# Tuning a nanobody against a YlxR domain-containing protein

A lone phenylalanine stands out in this site on a YlxR domain-containing protein, the only aromatic side chain on a surface of strand, loop and helix. Nothing here is measured in a lab: the structures are predicted, and every outcome is a computed judgement of the interface.

Target sequence: MAQKRKIPQRKCIVTNEMRPKKELIRIVRTKEGDVFVDETGKKNGRGAYLSKDREVIDKAEKTGALNRQFNAEIEPAIYEELRQIADGTKHAK

Starting nanobody: EVQLVESGGGLVKPGGSLRLSCAASGFTFSLYNMAWFRQAPGKEREFVSKITFKGRGTYADSVKGRFTISRDNAKNSLYLQMNSLRAEDTAVYYCARPNVSSPDGLAIWGQGTLVTVSS

The predicted pose of the binder on its target:
């Protein structure tokens, strides 16, 4: 008996819509209080998800959605990175 | 374009003090968290201190209470005041702008400044 494969979904904290994880960007807060953009989905810490959408990311910054979610200051460079991922622009590593 | 240039290292006796400086250019310094790391001979680079874009500092346990991180956004400068220095603080100290998407070492680093704590 074949079991139907579960497609991982997560809620975008701005839109409140469930989406496949690959359509979202994970942001993580570590135990030490550091906040990172988590491109692998496997970094340790408390996660939150945003749609890969520039308007969603702009709204997250304006409303402080990540600040509330993480109870933390969110470095502006985080939003720059999120916008680049949403726009499909990659930085040289 | 992005540059971090450390200065202020030198030879100091145990119990002494040094103040390290890092001059930043090529980016909007005030928008970034900044950090100090150090590397002793034969060892891996280790975290020393971090300061948020708003000026809140945190420290590795080994330096807490002895080192103070600060920043001056008007001068695009990061500082590390090191007091009560010990031999084990001997290292090259690096100014860093941490990467916001990778703990894997994609940080922008300076060239380092040597601190030697010796009798």
């Amino acid at each position: 008996m074949a079991q139907k494969r579960k497609i991982p979904q997560r809620k975008c904290i701005v839109t409140n819509e469930m989406r496949p994880k690959k359509e979202l960007i994970r942001i993580v807060r570590t135990k030490e209080g550091d906040v990172f953009v988590d491109e692998t989905g496997k970094k340790n810490g408390r996660g939150a998800y945003l749609s890969k959408d520039r308007e969603v990311i702009d709204k997250a910054e304006k409303t402080g959605a990540l600040n509330r979610q993480f109870n933390a200051e969110i470095e502006p460079a985080i939003y720059e990175e999120l916008r680049q991922i949403a726009d499909g622009t990659k930085h040289a590593k | 374009e992005v540059q971090l240039v450390e200065s202020g290292g030198g030879l100091v006796k145990p119990g002494g003090s040094l103040r390290l400086s890092c001059a930043a250019s090529g980016f909007t310094f005030s928008l970034y968290n900044m950090a100090w790391f150090r590397q002793a001979p034969g060892k891996e680079r280790e975290f020393v201190s971090k300061i948020t874009f708003k000026g809140r500092g945190t420290y590795a346990d080994s330096v807490k209470g002895r080192f103070t991180i600060s920043r001056d956004n008007a001068k695009n400068s990061l500082y590390l005041q090191m007091n009560s220095l010990r031999a084990e603080d001997t290292a090259v100290y690096y100014c860093a702008r941490p990467n916001v998407s990778s703990p894997d070492g994609l940080a922008i680093w300076g060239q380092g400044t040597l601190v030697t704590v010796s009798s």

Numbering runs sequentially along each chain, without an antibody scheme. The phenylalanine is target Phe36, on a strand with Asp34, Val35 and Val37. Nearby, Glu75 leads into a helix that presents residues from Pro76 to Ile85. Each candidate is made from the incumbent, the best design so far.

## CDR3 between strand and helix

The first candidate is V100D. In the nanobody's CDR3, Val100 makes a backbone hydrogen bond with target Val37 and rests against Glu75, Ala77, Ile78 and Glu81. The mutation scores far below the starting design. No reliable pose emerges, but a carboxylate would probably be repelled by those glutamates.

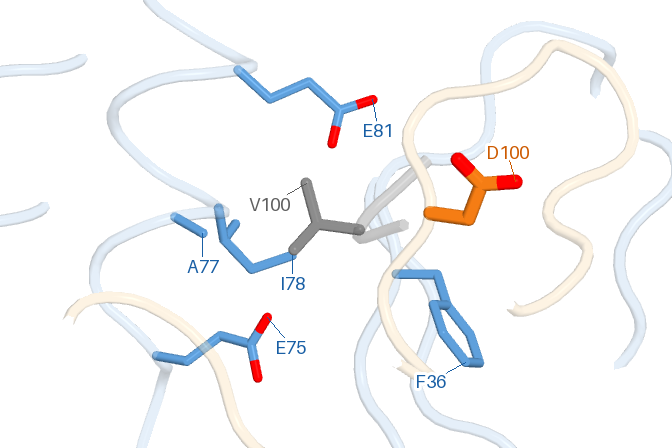
V100D, with the old side chain gray, the new one orange, and target residues including Glu75, Ile78 and Glu81 blue. Only one of the repeated predictions is pictured each time, with dashes for its possible hydrogen bonds; some don't hold up in repeat predictions, and the text doesn't count them.

V100K puts a positive charge in place of the same helix-facing valine. It too scores far below the incumbent, and the complex cannot be placed with confidence. Complementary charge is apparently not enough here, perhaps because lysine fits poorly against Ala77 and Ile78.

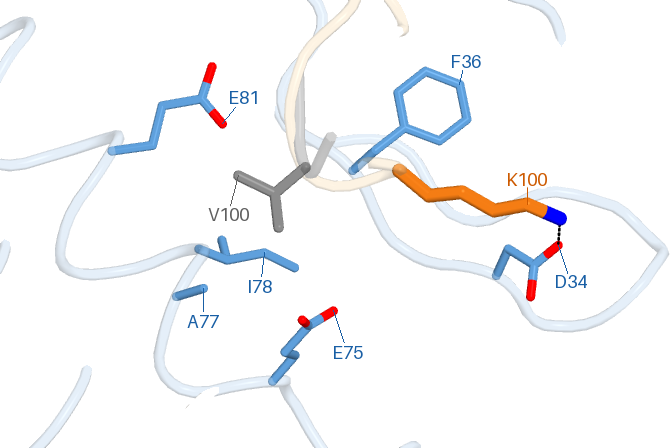
V100K among target Asp34, Phe36, Glu75, Ala77, Ile78 and Glu81.

Next door, S101R replaces a serine that touches and hydrogen-bonds to target Glu81. This candidate scores above the start and becomes the incumbent. Arg101 forms salt bridges with Glu39 and Glu81 and lies against Ile85, so its reach and charge likely both help. Binder Ser102 also gains a backbone hydrogen bond with target Val37, while binder Pro103 leaves target Lys43.

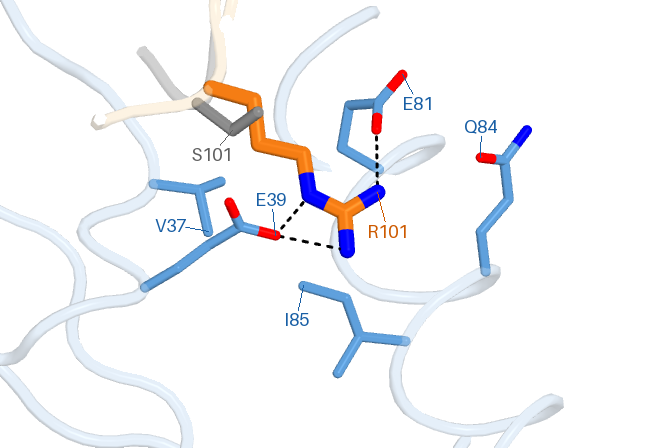
S101R with target Val37, Glu39, Glu81, Gln84 and Ile85.

D104E lengthens a CDR3 aspartate that has no consistent contact with the target. The result is about level with the incumbent, so Asp104 stays. The glutamate only grazes target Lys43, presumably too lightly to matter.

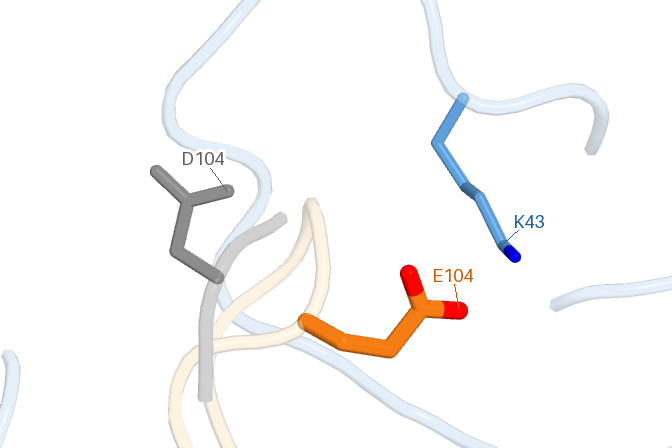
D104E beside target Lys43.

## CDR2 at the start of the helix

F53Q changes a CDR2 phenylalanine that lies across target Glu73, Ile74, Glu75 and Pro76. It scores below the incumbent. Of those partners, glutamine keeps only Pro76. New contacts appear elsewhere, from binder Tyr32, Arg101 and Pro103 to target Glu81, Gln84 and Phe36 respectively, but they seem not to make up for the ring.

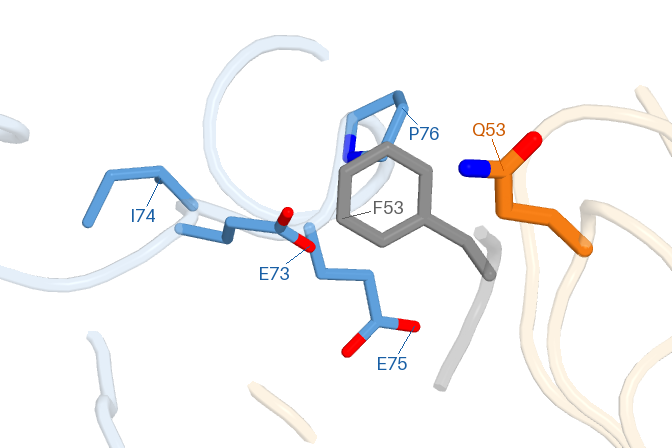
F53Q against target Glu73, Ile74, Glu75 and Pro76.

With F53L, the ring covering that stretch becomes a branched aliphatic group. The candidate falls far below the incumbent and has no dependable pose. Since leucine fares worse than polar glutamine, hydrophobicity alone cannot be the requirement, and the ring's broad, flat shape may be what counts.

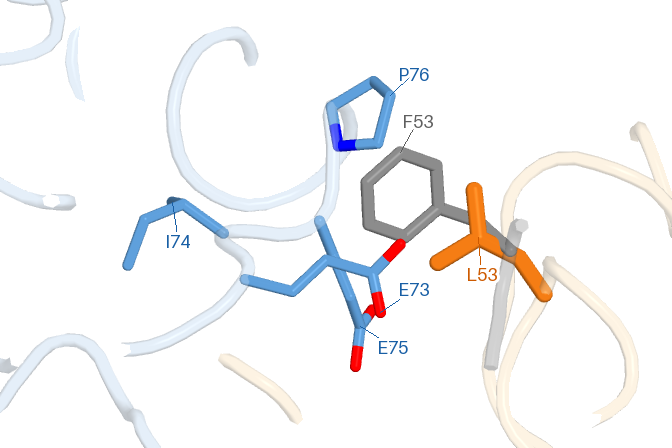
F53L with the target segment from Glu73 to Pro76.

## Around target Glu73 and Glu75

Back in CDR3, V100W puts an indole where valine touches target Glu75, Ile78 and Glu81 and pairs with the Val37 backbone. It scores far below the incumbent. There is no trustworthy pose to inspect, though the fused rings may be too wide for the space between strand and helix.

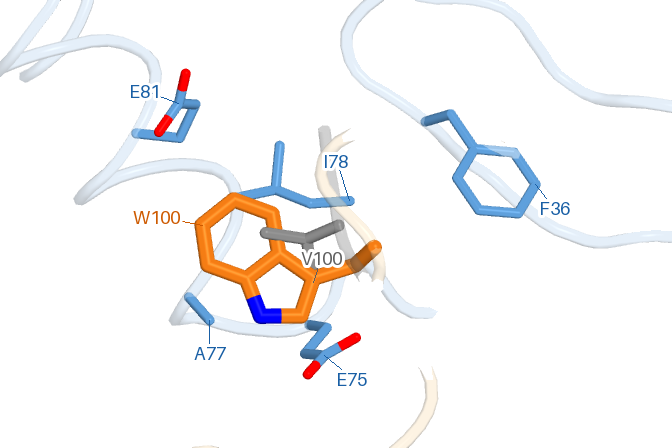
V100W with target Phe36, Glu75, Ala77, Ile78 and Glu81.

In CDR2, Lys54 leans on target Glu73, and K54H exchanges it for histidine. This comes out below the incumbent. Histidine keeps the contact and even adds a hydrogen bond to Glu73, so the contacts do not explain the drop. Losing a full positive charge beside an acidic surface is one possibility.

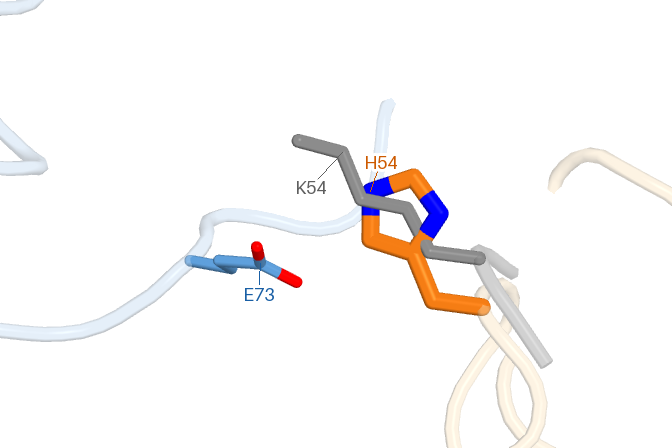
K54H next to target Glu73.

V100Y offers a phenol in place of the valine lying against target Glu75, Ile78 and Glu81. It scores above the incumbent and is carried forward with S101R. Tyr100 retains the backbone bond to Val37, sits against Ala77, Ile78 and Glu81, and hydrogen-bonds to Glu75. A ring with a polar tip plausibly suits this partly nonpolar, partly acidic spot.

The pose also shifts, so the gain may not all be local. Binder Tyr32 and Arg97 now engage target Glu81, by hydrogen bond and salt bridge respectively, and Arg101 bonds to its backbone. Binder Asn33 loses some contact with Glu75, and binder Lys50 gives up its salt bridge to Asp34.

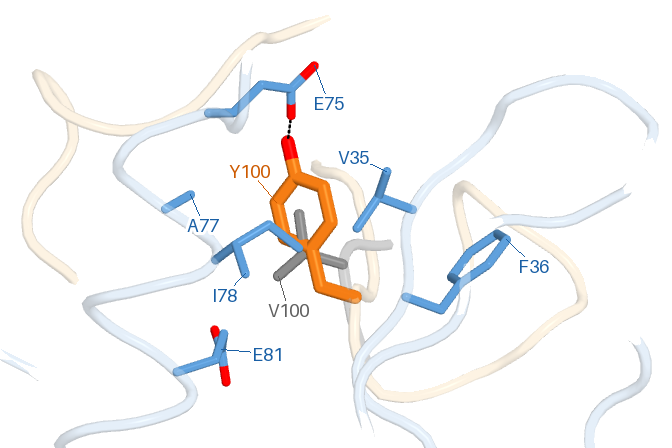
V100Y with target Val35, Phe36, Glu75, Ala77, Ile78 and Glu81.

## CDR3 facing Glu75 and Glu81

P98R replaces a CDR3 proline that makes no lasting contact with the target. The candidate scores above the incumbent and takes its place. Arg98 forms a salt bridge with target Glu75 and a hydrogen bond to the Val35 backbone, which probably helps by tying an unused position to both loop and strand. Binder Pro103 settles on Phe36, while Tyr100 loses its packing with Glu81 and Arg101 its bond to that residue's backbone.

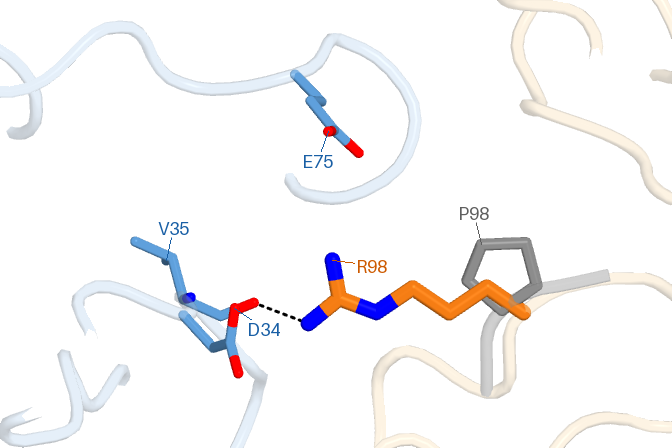
P98R near target Asp34, Val35 and Glu75.

Binder Arg97 is salt-bridged to target Glu81, and R97K keeps the charge on a shorter side chain. It lands below the incumbent. Lysine scarcely reaches Glu81, suggesting that arginine's length or its forked guanidinium is needed. New contacts from binder Leu31 to Pro76 and Lys54 to Glu73 do not compensate.

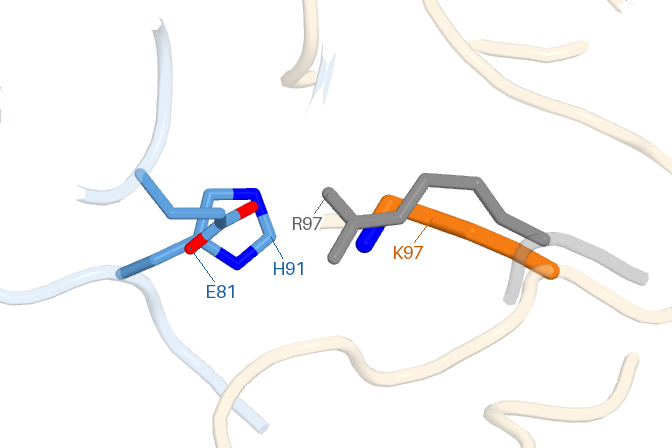
R97K with target Glu81 and His91.

Y100F removes the hydroxyl through which Tyr100 bonds to target Glu75, leaving the ring that meets Ala77 and Ile78. This candidate scores far below the incumbent. Phenylalanine keeps the packing and the Val37 backbone bond, which points to the hydroxyl as the important piece. It may also help set the pose, because CDR1 rearranges: Thr28 and Tyr32 lose contact with target Glu80, and Leu31 takes up Pro76 and Ala77.

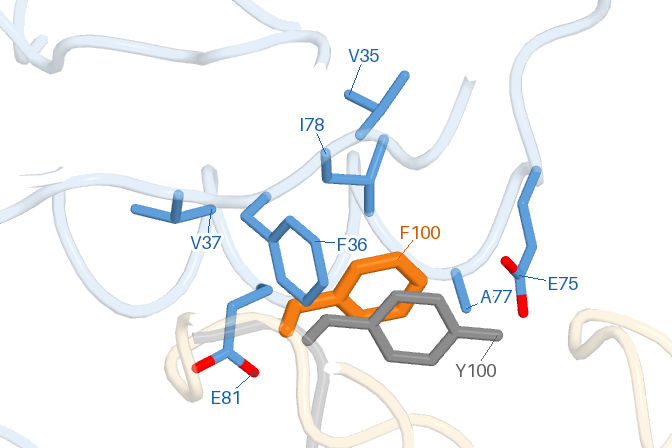
Y100F with target residues including Val37, Glu75, Ala77 and Ile78.

R98Y puts an aromatic ring where arginine links target Glu75 and the Val35 backbone. The outcome is far below the incumbent. Tyrosine finds no stable partner, and CDR1 loses contacts with Glu80 and Glu81, although others form around Glu73, Glu75 and Pro76. The missing arginine bonds are the likely cause, perhaps compounded by the ring's bulk.

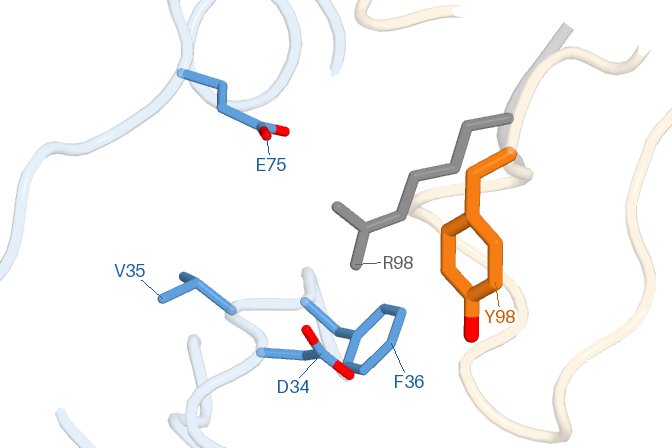
R98Y beside target Asp34, Val35, Phe36 and Glu75.

## CDR1 and CDR3 along the acidic face

In CDR1, Tyr32 lies on target Ala77, Glu80 and Glu81 and hydrogen-bonds to Glu81. The mutation Y32L scores far below the incumbent, and the prediction settles on no convincing arrangement. Leucine offers neither a flat face nor a hydroxyl, and either loss could be responsible.

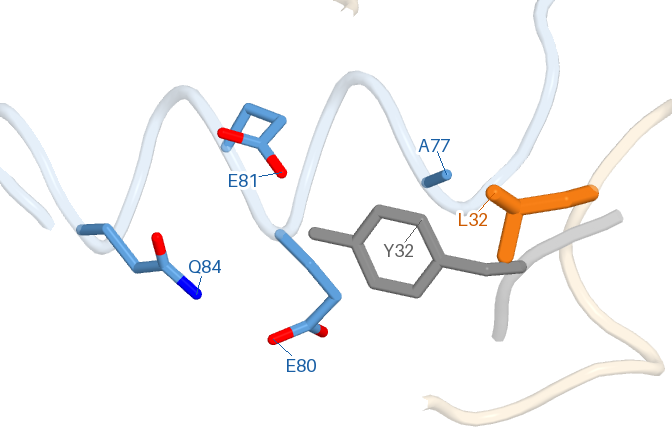
Y32L with target Ala77, Glu80, Glu81 and Gln84.

R97S shortens the arginine that pairs with target Glu81 and removes its charge. It ends up far below the incumbent, with the pose left uncertain. Lysine's milder decline suggests that positive charge is worth something here, and a properly formed salt bridge more.

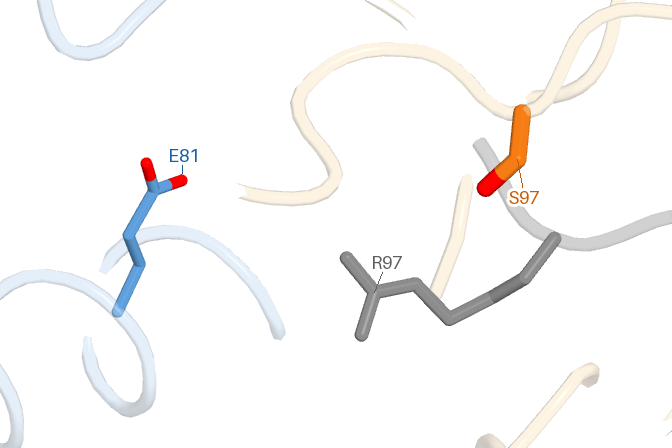
R97S opposite target Glu81.

R98S makes the same exchange at the arginine that holds target Val35 and Glu75. This one scores below the incumbent. Serine makes no persistent contact, and binder Arg101 loses its salt bridge to Glu39. The drop is smaller than with tyrosine, so a small idle residue may be easier to accommodate than a large one.

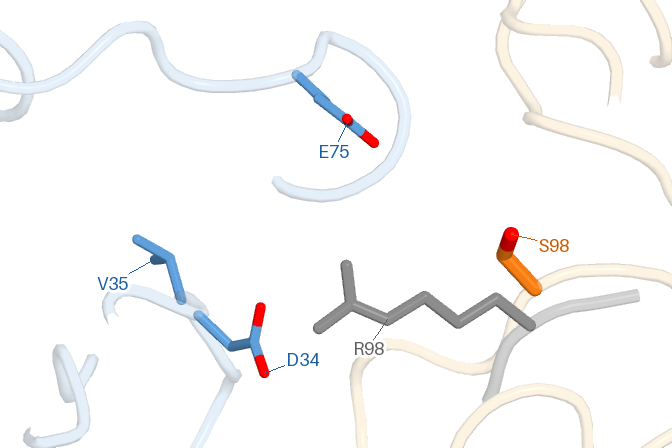
R98S with target Asp34, Val35 and Glu75.

Y32T keeps a hydroxyl but removes the ring spanning target Ala77, Glu80 and Glu81. It scores far below the incumbent. Threonine merely brushes Glu75 and Ala77, and neighbouring binder Leu31 trades Glu80 for Pro76. A hydroxyl so close to the backbone apparently cannot reach Glu81. Taken with leucine, this suggests that the position needs tyrosine's size and reach.

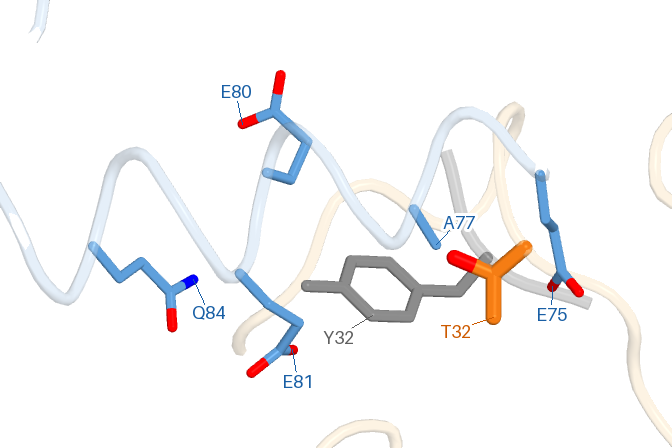
Y32T with target Glu75, Ala77, Glu80, Glu81 and Gln84.

## CDR3 by the Glu39 and Lys43 loop

R101S restores the original serine where arginine now bridges target Glu39 and Glu81, hydrogen-bonds to Gln84 and rests on Ile85. The reversion falls far below the incumbent. Serine still hydrogen-bonds to both glutamates, but the Gln84 and Ile85 contacts go, and binder Pro103 leaves Phe36. Neutral hydrogen bonds seem a poor substitute for a long, charged side chain.

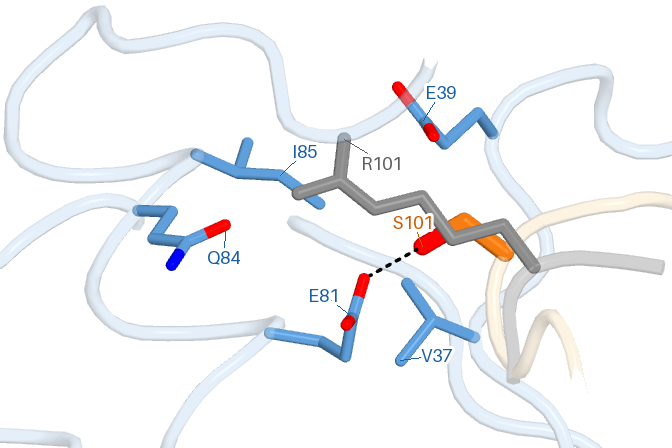
R101S among target Val37, Glu39, Glu81, Gln84 and Ile85.

P103W enlarges the CDR3 proline that sits against target Phe36 and Lys43. It scores below the incumbent. Tryptophan touches Lys43 and Asn44 but not Phe36. Binder Arg101 gains a backbone hydrogen bond to Lys43, while Thr28 loses its bond to Glu80. Proline's compact fit on Phe36, or its restraint of the loop, may be worth more than the added surface.

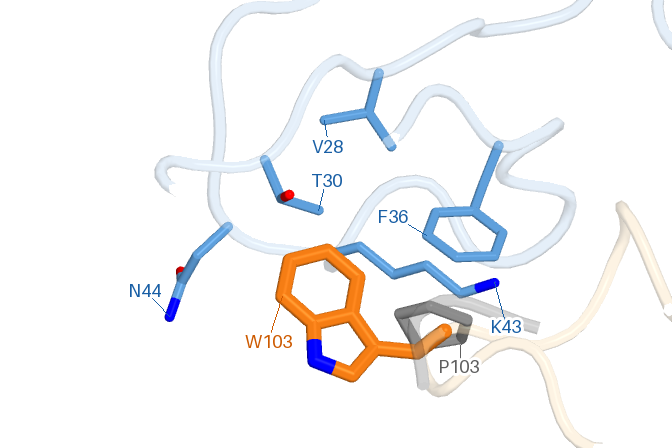
P103W with target residues including Phe36, Lys43 and Asn44.

## The whole interface

The best design is P98R/V100Y/S101R, with every mutation in CDR3. It scores far above the start, and its predicted interface is moderately confident. Whether it really binds is unknown.

Final nanobody: EVQLVESGGGLVKPGGSLRLSCAASGFTFSLYNMAWFRQAPGKEREFVSKITFKGRGTYADSVKGRFTISRDNAKNSLYLQMNSLRAEDTAVYYCARRNYRSPDGLAIWGQGTLVTVSS

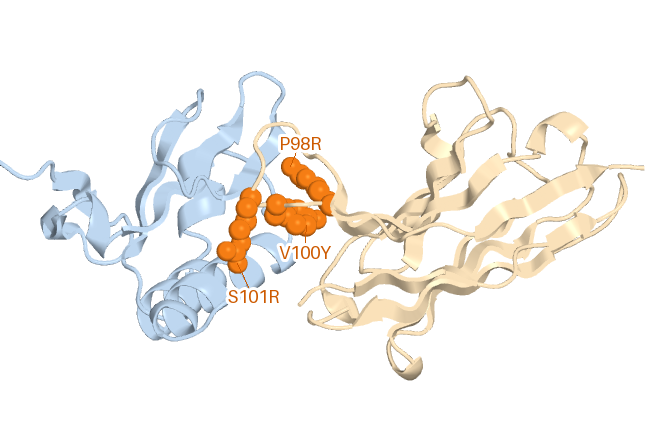
The final complex, with the target pale blue, the binder pale orange and the side chains that differ from the start as orange spheres.

The predictions favor a binder that meets this acidic surface with well-placed arginines: Arg97 for target Glu81, Arg98 for Glu75 and the Val35 backbone, and Arg101 for Glu39 and Glu81. Among them, position 100 does best as tyrosine, with its backbone paired to target Val37, its ring on Ala77 and Ile78, and its hydroxyl at Glu75. Around that core, the predictions favor keeping binder Tyr32 along the helix, Phe53 on Pro76, a lysine at 54 and compact Pro103 against Phe36.

They disfavor charge, an indole or loss of the hydroxyl at 100, shorter or neutral replacements for the arginines, non-aromatic residues at 32 and 53, and tryptophan at 103. Even conservative exchanges, such as lysine for Arg97 or phenylalanine for Tyr100, are predicted to weaken this interface.